Biochemist: What surface does this nanobody cover on its target, a rhodanese domain-containing protein from Pomacea canaliculata? Both chains are numbered sequentially.

Target: MIRAKFPTVEYITTNTLTKWLGRADERKIILMDCRAPEEYNVSHLEGAHCVDWKNGDPCQLLSSLPSDKPHTVVCYCSVGYRSSVMAQKLQQYLATAESAFPVGSISVYNLEGSLFKWANEGRPMVDSRGQATRMCHPFSATWGLLLEKQLRNWGSSEK

Starting nanobody: EVQLVESGGGLVQPGGSLRLSCAASGSLSNVMAMAWYRQAPGKGRELVAGIVGDGIALYADSVKGRFTISRDNAKNTLYLQMNSLRPEDTAVYYCAFEILDYRRSDLEYYWGQGTLVTVSS

Here is the predicted structure of the unmutated complex.
């Protein structure tokens, strides 16, 4: 149970994120793709940063953000586990005295259903060249059964 | 480390049933999925069924409606109930646990030694 392991992590739906991305000039959204580079290279949300969910330093990951403006960070991976870890790390950093950000100035969310739900719903993605694609890396043979068969693309990896 | 021990294989006639068990021990943190694979002679290993998250059972098309995967969390044991067995189900069946490595990116697979299922008249 991903939510049970990360009870402080907040979620947004794919529908809400779609609406927020459609109004980007009203909301500053940072997308963090918490998957491996080979997964990211098959497809990702346009503008998403490929981040190291396990070893990424929250301070470094947020270092380019102006501290005088509010920001929304949305983490996702294939199914929500790796991105929950990342979201929790970001929230914990933001709560420390070492954070450069005022309390409440950065909102951190995990994408509910993550990339598999996004892809299964036919929502927009781009490949490593920025071209529109519907394909999605299935993560593993077992987890990939949750991704519609016609959307599965292993890229250069074999599973 | 994780150790997996399968049991329950054997010889059965077409239409028969078997129940496979996989007892798991060791460091079971960060288990992303538990699965049964099979490998028929001369073929590659293929996924049969898996449990992901906290209990979502998933099946290959070839076994849907005939096989049921389940887990006993208290015993750390994975089961595969195989009904309406066919000669095409003949294979060595492997239990696999998919564990996220603390290193970047990759799932690590732990495998049992396999248990042979033979479906033959």
């Amino acid at each position: 149970m991903i939510r049970a392991k990360f009870p402080t992590v907040e979620y947004i739906t794919t529908n809400t994120l779609t609406k927020w991305l459609g109004r980007a000039d009203e909301r500053k959204i940072i997308l963090m793709d918490c998957r491996a580079p080979e997964e990211y290279n098959v497809s990702h949300l346009e503008g998403a940063h490929c981040v190291d969910w396990k070893n990424g330093d929250p301070c470094q990951l947020l270092s380019s953000l102006p501290s005088d403006k509010p920001h929304t960070v949305v983490c996702y991976c294939s199914v929500g586990y790796r991105s929950s870890v990342m979201a929790q790390k970001l929230q914990q950093y933001l709560a420390t005295a070492e954070s450069a950000f005022p309390v409440g100035s950065i909102s951190v969310y995990n994408l509910e259903g993550s990339l598999f739900k996004w892809a299964n719903e036919g929502r927009p993605m781009v490949d490593s060249r920025g071209q529109a694609t519907r394909m999605c890396h299935p993560f593993s043979a077992t987890w990939g059964l949750l991704l519609e068969k016609q959307l599965r693309n292993w890229g250069s990896s074999e599973k | 480390e994780v150790q997996l021990v399968e049991s329950g294989g054997g010889l059965v006639q077409p239409g028969g049933s078997l129940r496979l068990s996989c007892a798991a021990s060791g460091s079971l943190s960060n288990v992303m999925a538990m699965a049964w694979y099979r490998q028929a002679p001369g073929k590659g290993r293929e996924l049969v069924a898996g449990i992901v998250g906290d209990g979502i059972a998933l099946y290959a098309d070839s076994v849907k409606g005939r096989f049921t995967i389940s887990r006993d969390n208290a015993k750390n044991t994975l089961y595969l109930q195989m009904n309406s067995l066919r000669p095409e189900d003949t294979a060595v069946y492997y239990c696999a646990f998919e564990i996220l490595d603390y290193r970047r990116s990759d799932l690590e697979y732990y495998w049992g030694q396999g248990t042979l299922v033979t479906v033959s008249s």

Structural biologist: It covers the target's helical stretch from Ala141 to Leu146, along with Phe139, Ser140, Tyr81, Met1 and the loop containing Trp53 and Lys54. CDR1, CDR2 and framework Leu47 sit against that helix, while CDR3 reaches across to the loop. All structures and outcomes here are model predictions, not measurements.

Biochemist: With the starting nanobody as the reference, what do Ile56Leu, Tyr102Arg and Ser105Gly do to binding?

Structural biologist: Predicted binding strength increases, and this variant becomes the reference. In CDR2, Leu56 now brushes the target's Leu146. In CDR3, Arg102 gives up the tyrosine's packing and backbone hydrogen bond with target Lys54, while position 105 shifts from grazing target Ala36 to grazing Trp53 and Lys54. The binder's Tyr109 gains a hydrogen bond to the target's Ala141 backbone. Glycine's flexibility may help CDR3 settle, but no mutation can be credited alone.

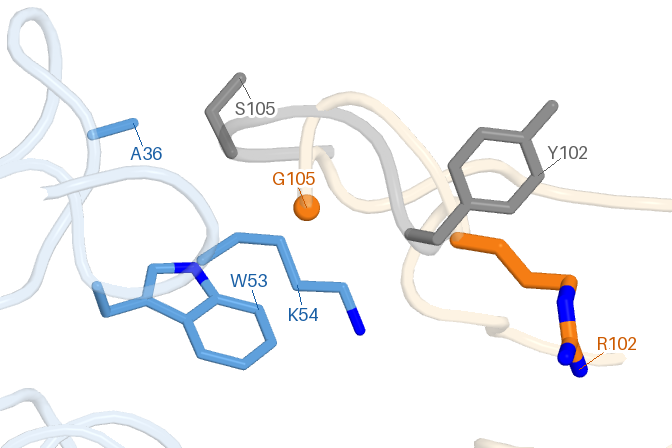
Tyr102Arg and Ser105Gly near target Ala36, Trp53 and Lys54, with old side chains gray, new ones orange and target residues blue. Here and below, any dashes link polar atoms that lie close in one sampled model; only those that persist from model to model count as bonds in the text.

Biochemist: A colleague asks whether Met32Leu, Ala33Ile and Tyr109Asp bind more or less strongly than that reference.

Structural biologist: Far less strongly, by prediction, and the variant cannot be placed reliably. In the reference, CDR1's Met32 lies against target Tyr81, Phe139 and Trp143, and Ala33 against Thr142. Branched replacements may fit poorly there, and aspartate probably cannot reach Tyr109's backbone partner.

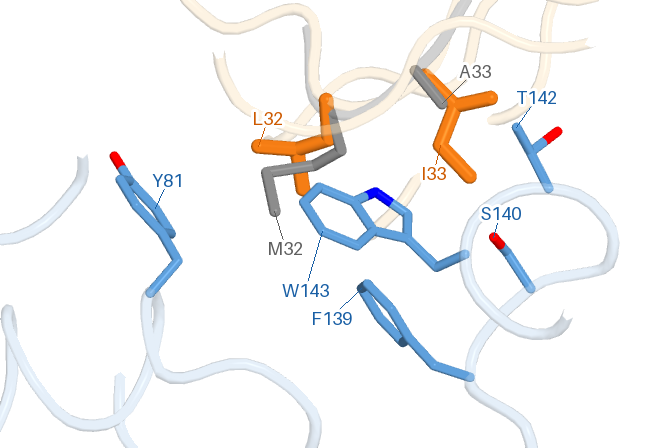
Met32Leu and Ala33Ile overlaid on the reference pose, with target Tyr81, Phe139, Thr142 and Trp143.

Biochemist: What is the expected outcome of Leu28Ile, Asp54Glu and Asp106Arg?

Structural biologist: Probably improved binding, and all three carry forward into the reference. CDR1's position 28 makes no lasting contact either way, and Glu54 rests against target Met1 as aspartate did. In CDR3, Asp106 had no steady partner, whereas Arg106 lies on target Ala36 and forms a salt bridge with Glu38. A long, positive side chain facing that acid is the likeliest explanation, though it is not isolated.

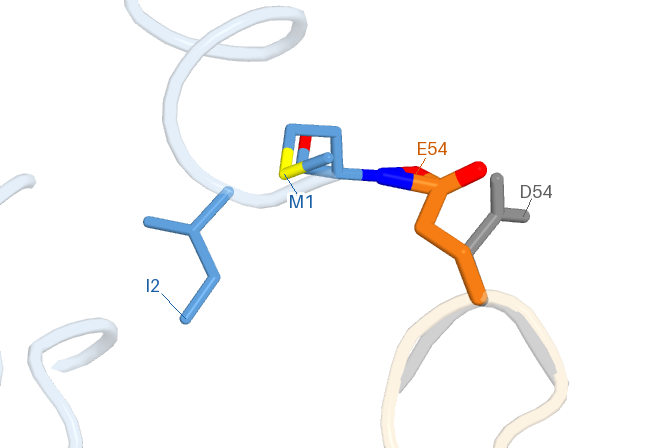
Asp54Glu beside target Met1 and Ile2.

Biochemist: How do Leu56Gln, Arg104Ser and Gly105Pro compare with the updated reference?

Structural biologist: They probably underperform it. Gln56 still brushes target Leu146, and Ser104 gains a backbone hydrogen bond to target Lys54, as does Asp101. However, the reference's Gly105 makes a backbone hydrogen bond to target Trp53, which proline loses, perhaps because it is rigid and lacks an amide hydrogen. The binder's Arg103 also loses its backbone bond to Asn55, Arg106 leaves Ala36, and Val52 leaves Thr142.

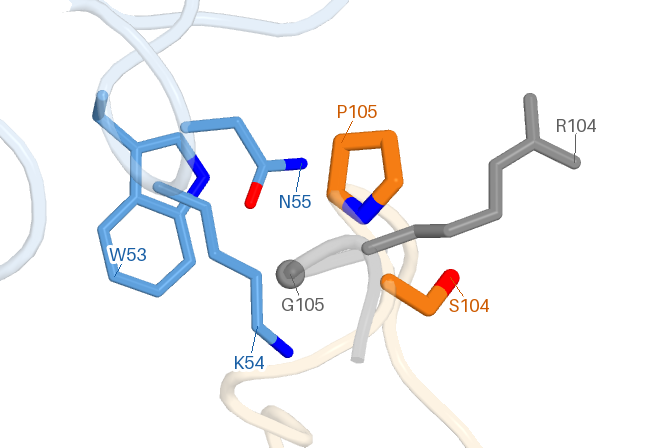
Gly105Pro and Arg104Ser beside target Trp53, Lys54 and Asn55.

Biochemist: What is the impact of Asn30Phe, Ile51Ser and Tyr109Leu?

Structural biologist: Predicted binding strength falls sharply. Positions 30 and 51 only graze target Tyr81 and Thr142, before and after. Leu109 has no hydroxyl to bond with the target's Ala141 backbone and finds no other steady contact. Although the binder's Glu98 gains a bond to the Thr142 backbone, Met32 comes off Phe139 and Val52 off Thr142.

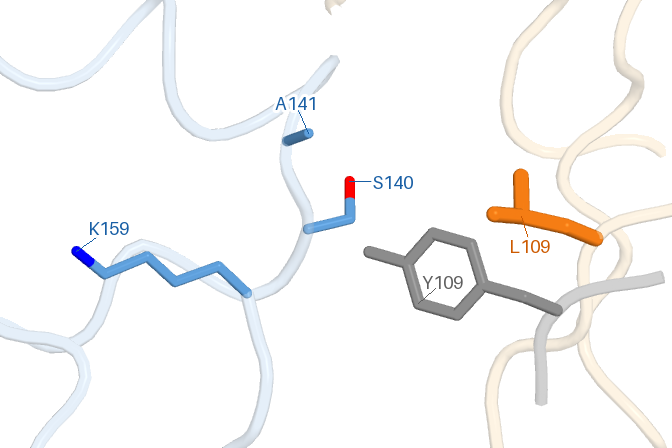
Tyr109Leu with target Ser140, Ala141 and Lys159.

Biochemist: Where would you tell my colleague that Asn30Gly, Leu56Ile and Leu58Val stand?

Structural biologist: Far below the reference in predicted binding. Gly30 loses a light touch on target Tyr81, while Ile56 still brushes Leu146 and Val58 still meets Leu145 and Leu146. The larger losses are in CDR3, where Arg106 leaves target Ala36 and Glu38, and Tyr109 loses its hydrogen bond. The local contacts do not explain those distant effects.

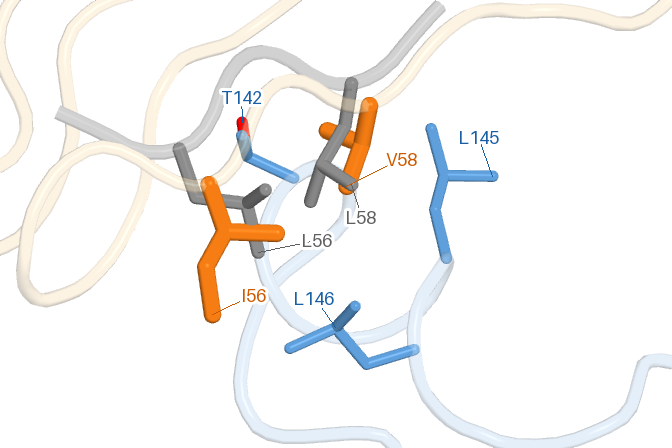
Leu58Val and Leu56Ile beside target Thr142, Leu145 and Leu146.

Biochemist: What should we expect from Glu54Asp, Arg102Lys and Tyr109Thr?

Structural biologist: Probably much diminished binding. Asp54 adds a hydrogen bond to the target's Met1 backbone, and Lys102 keeps the backbone bond to target Lys54 that Arg102 makes in this reference. Thr109 has a hydroxyl but loses Ala141, suggesting that tyrosine's reach matters. The binder's Met32, Arg103 and Arg106 also lose Phe139, Asn55 and Ala36, respectively.

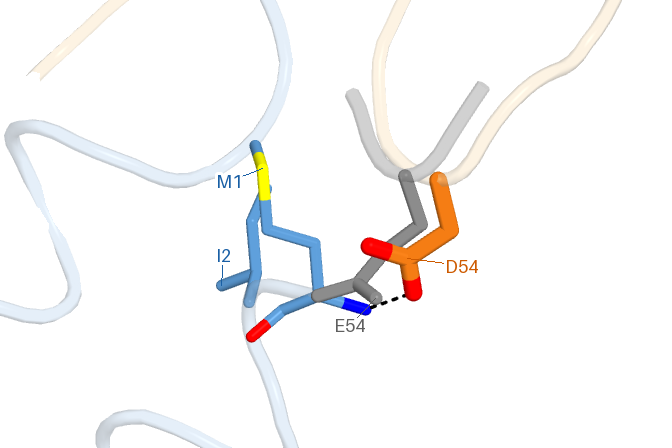
Glu54Asp beside target Met1 and Ile2.

Biochemist: How do you rate Gly50Tyr, Glu54Met and Gly105Lys against the reference?

Structural biologist: They probably underperform it badly, with no dependable binding pose. Gly50, in CDR2, just touches target Thr142, so an aromatic ring there may collide with the helix. Lysine at 105 also puts a positive charge near target Lys54, and methionine replaces the glutamate against Met1. Without a pose, these effects cannot be separated.

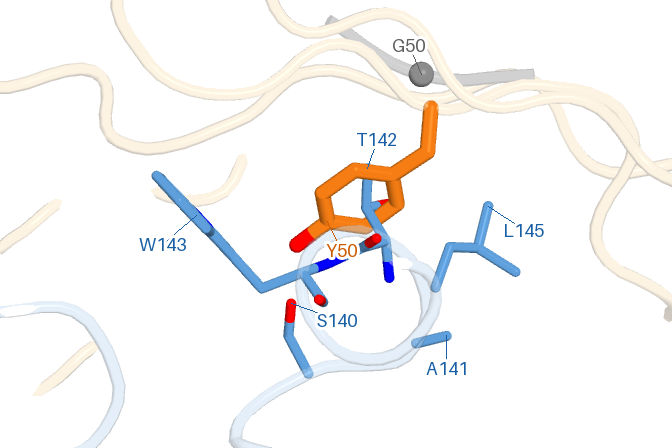
Gly50Tyr overlaid on the reference pose, with target Ala141, Thr142, Trp143 and Leu145.

Biochemist: What effect do Val52Phe, Gly53Asp and Arg102Gly have?

Structural biologist: Predicted binding strength decreases greatly. In CDR2, Phe52 keeps valine's contacts with target Thr142 and Trp143 and adds Leu146, while position 53 trades a light touch on Trp143 for Met1 and Lys5. Gly102 keeps its backbone bond. The binder's Met32, however, loses Phe139 and its backbone hydrogen bond to Trp143, so added bulk may displace CDR1.

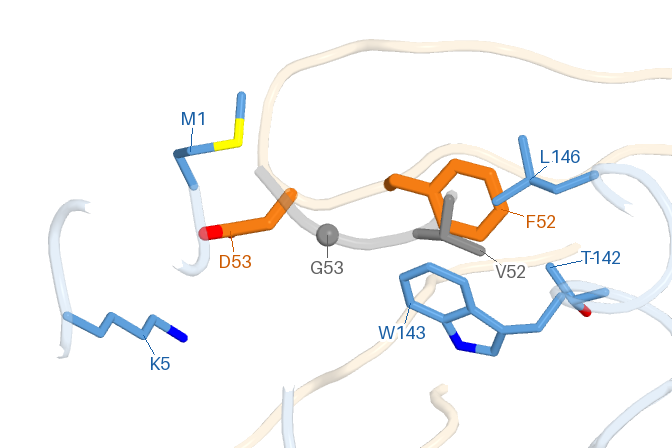
Val52Phe and Gly53Asp with target Met1, Lys5, Thr142, Trp143 and Leu146.

Biochemist: My colleague wants an opinion on Ala33Tyr, Val52Arg and Tyr109Pro. Stronger, weaker or comparable?

Structural biologist: Much weaker, according to the prediction, which finds no convincing placement. The binder's Ala33 and Val52 both sit against target Thr142. Tyrosine and arginine probably crowd that spot, with arginine bringing charge against a largely nonpolar patch. Proline cannot supply Tyr109's side-chain hydrogen bond.

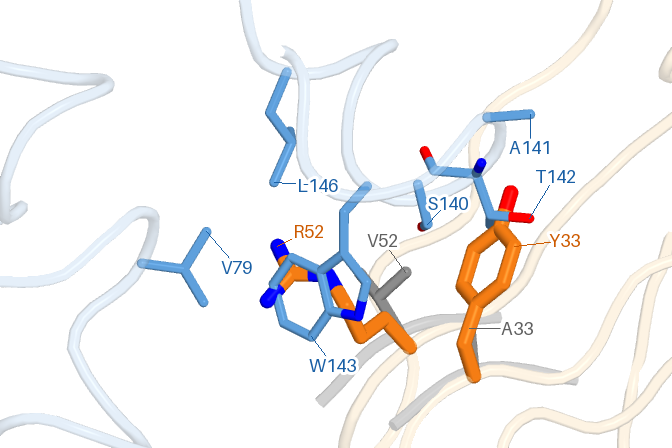
Val52Arg and Ala33Tyr overlaid on the reference pose, with target Ala141, Thr142, Trp143 and Leu146.

Biochemist: What is the likely result of Arg103Ser, Arg104Lys and Tyr109Asn?

Structural biologist: Probably a large loss of binding. None of the new CDR3 residues holds a steady contact. Position 103 loses its backbone bond to target Asn55, 104 its light touch on Lys54 and Asn55, and 109 its bond to Ala141. The binder's Arg102 now lies near target Lys54, where the like charges may repel.

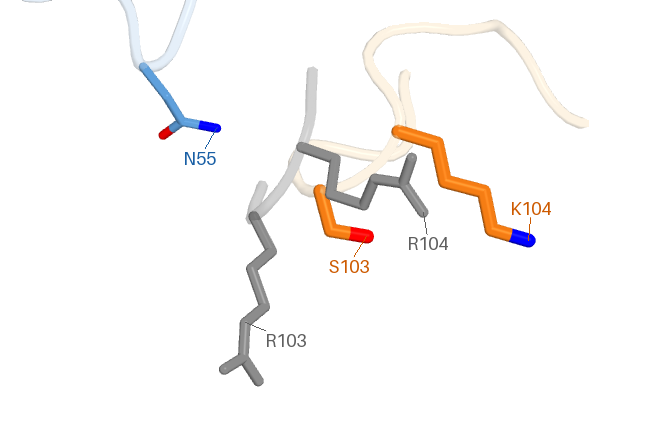
Arg103Ser and Arg104Lys near target Asn55.

Biochemist: How do Val52Leu, Arg106Leu and Tyr109Arg measure up?

Structural biologist: They probably fall far short of the reference. Leu52 extends to target Leu146. Leu106 lies against Ala36, Glu38 and Glu39 but cannot form a salt bridge, and Arg109 bonds to the backbone of Lys159 instead of Ala141. The binder's Met32, Leu47 and Leu100 lose Phe139, Ala141 and Tyr81, respectively, so the new contacts seem to come with a poorer overall fit.

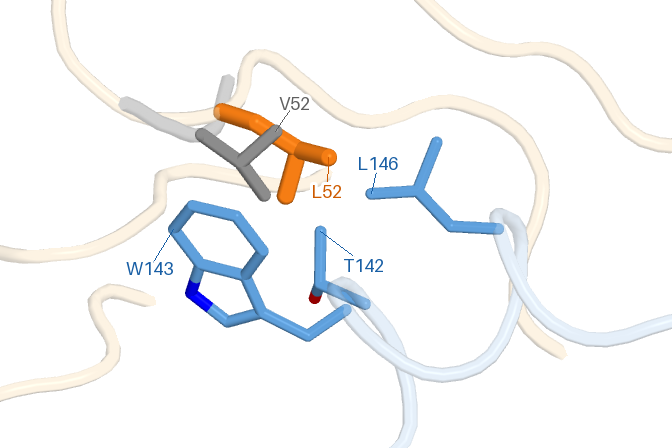
Val52Leu beside target Thr142, Trp143 and Leu146.

Biochemist: What happens to binding with Ala33Val, Glu54Thr and Arg103Thr?

Structural biologist: Its predicted strength drops steeply. Val33 reaches target Trp143 as well as Thr142, but neighboring Met32 loses Phe139 and both its packing and hydrogen bond with Trp143. Even a modest enlargement at 33 may push Met32 aside. Thr54 stays against target Met1, while Thr103 loses the backbone bond to Asn55.

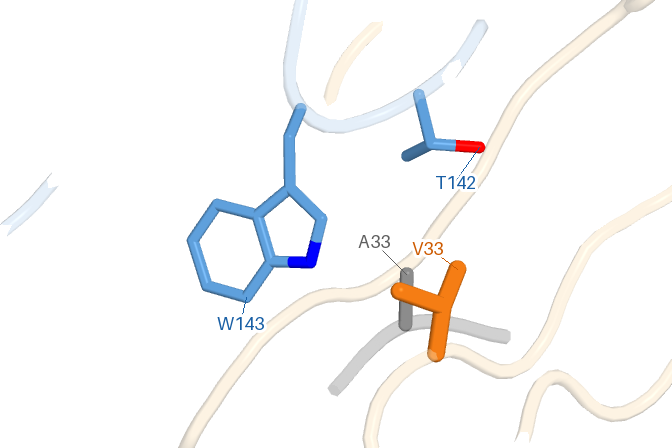
Ala33Val beside target Thr142 and Trp143.

Biochemist: My colleague also asks which way Glu54Ser, Arg104Met and Gly105Lys move binding.

Structural biologist: Toward much weaker predicted binding. The shorter Ser54 only grazes target Met1. Met104 and Lys105 skim the target's Trp53 loop, and the backbone bond from 105 is gone. The binder's Arg103 switches its bond from Asn55 to Lys54, Arg106 leaves Ala36 and Leu107 leaves Ser140. CDR3 may sit differently without its glycine.

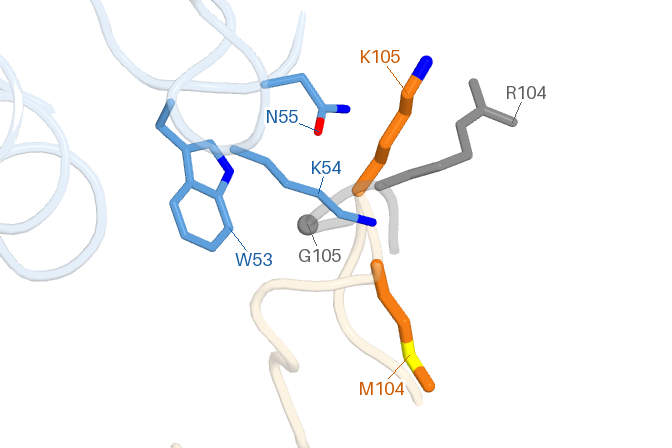
Gly105Lys and Arg104Met beside target Trp53, Lys54 and Asn55.

Biochemist: What is expected of Val52Ile, Glu54Asp and Arg106Asp?

Structural biologist: Probably far poorer binding. Ile52 adds contact with target Leu146, and Asp54 remains against Met1. Asp106 loses both Ala36 and the salt bridge, as might be expected of an acid facing the target's Glu38. The binder's Gly105 also loses its bond to Trp53, and Arg102 approaches the like-charged Lys54.

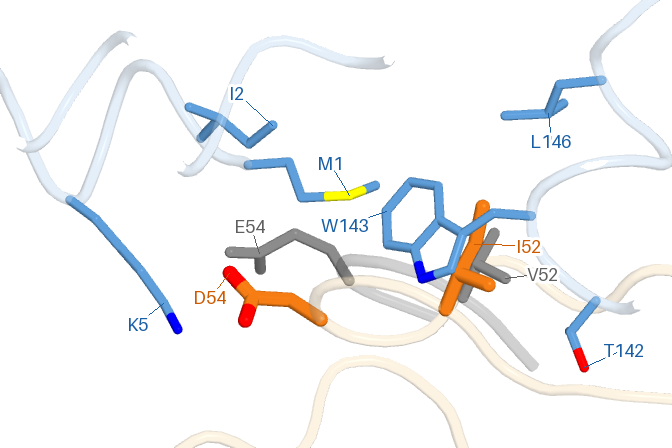
Val52Ile and Glu54Asp with target Met1, Thr142, Trp143 and Leu146.

Biochemist: How do Gly50His, Arg103Ser and Arg106His fare against the reference?

Structural biologist: They probably do far worse, and no reliable pose emerges. Histidine at 50 may crowd target Thr142, as suspected for tyrosine. At 106 it is shorter than arginine and mostly uncharged, making it a poor partner for Glu38. Ser103 also replaces a residue whose backbone bonds to target Asn55.

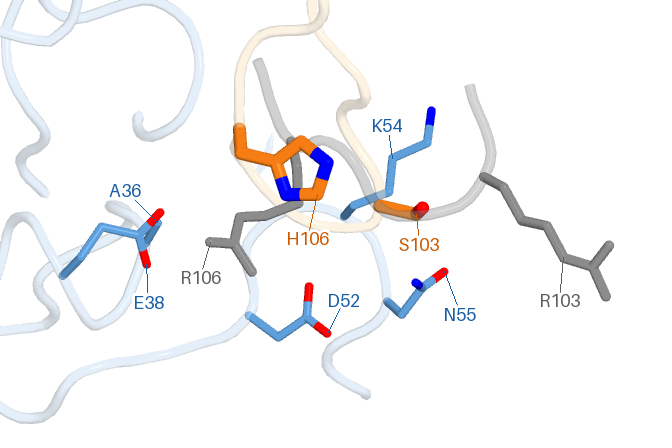
Arg106His and Arg103Ser overlaid on the reference pose, with target Ala36, Glu38, Lys54 and Asn55.

Biochemist: Which design comes out best overall?

Structural biologist: The one carrying Leu28Ile, Asp54Glu, Ile56Leu, Tyr102Arg, Ser105Gly and Asp106Arg. It is predicted to bind far better than the start, with a confidently modelled interface.

Final nanobody: EVQLVESGGGLVQPGGSLRLSCAASGSISNVMAMAWYRQAPGKGRELVAGIVGEGLALYADSVKGRFTISRDNAKNTLYLQMNSLRPEDTAVYYCAFEILDRRRGRLEYYWGQGTLVTVSS

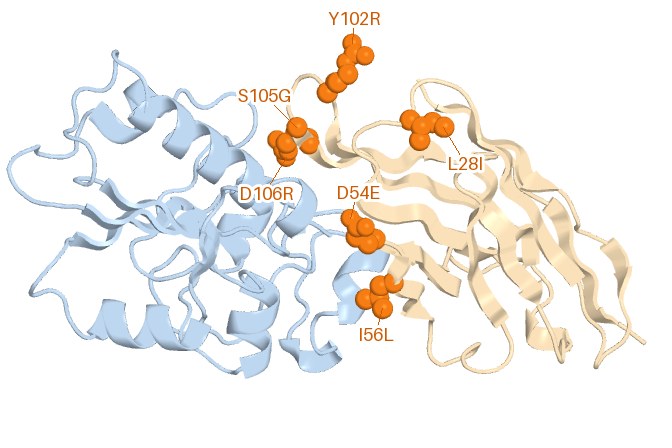
The whole final complex, with the target pale blue, the binder pale orange and side chains that differ from the start as orange spheres.

Biochemist: So what does this target want from a binder?

Structural biologist: The predictions favor a close, mostly nonpolar fit around the target's Ala141 to Leu146 helix. The binder supplies framework Tyr37 and Leu47, compact Ala33, Gly50 and Val52 around Thr142, and Leu58 against Leu145 and Leu146. Flexible Met32 lies among the target's aromatic Tyr81, Phe139 and Trp143.

In CDR3, they favor Glu98 hydrogen bonding to target Ser140 and Thr142, leucines at 100 and 107 against aromatic residues, and Tyr109 reaching the Ala141 backbone. Arg102, Arg103 and Gly105 hold the target's Trp53 to Asn55 loop through backbone bonds, while Arg106 supplies a positive charge for Glu38.

They argue against enlarging positions 33, 50 or 52, putting proline or lysine at 105, or replacing Arg103, Arg106 or Tyr109. Because every variant combines mutations, each of these preferences remains an inference.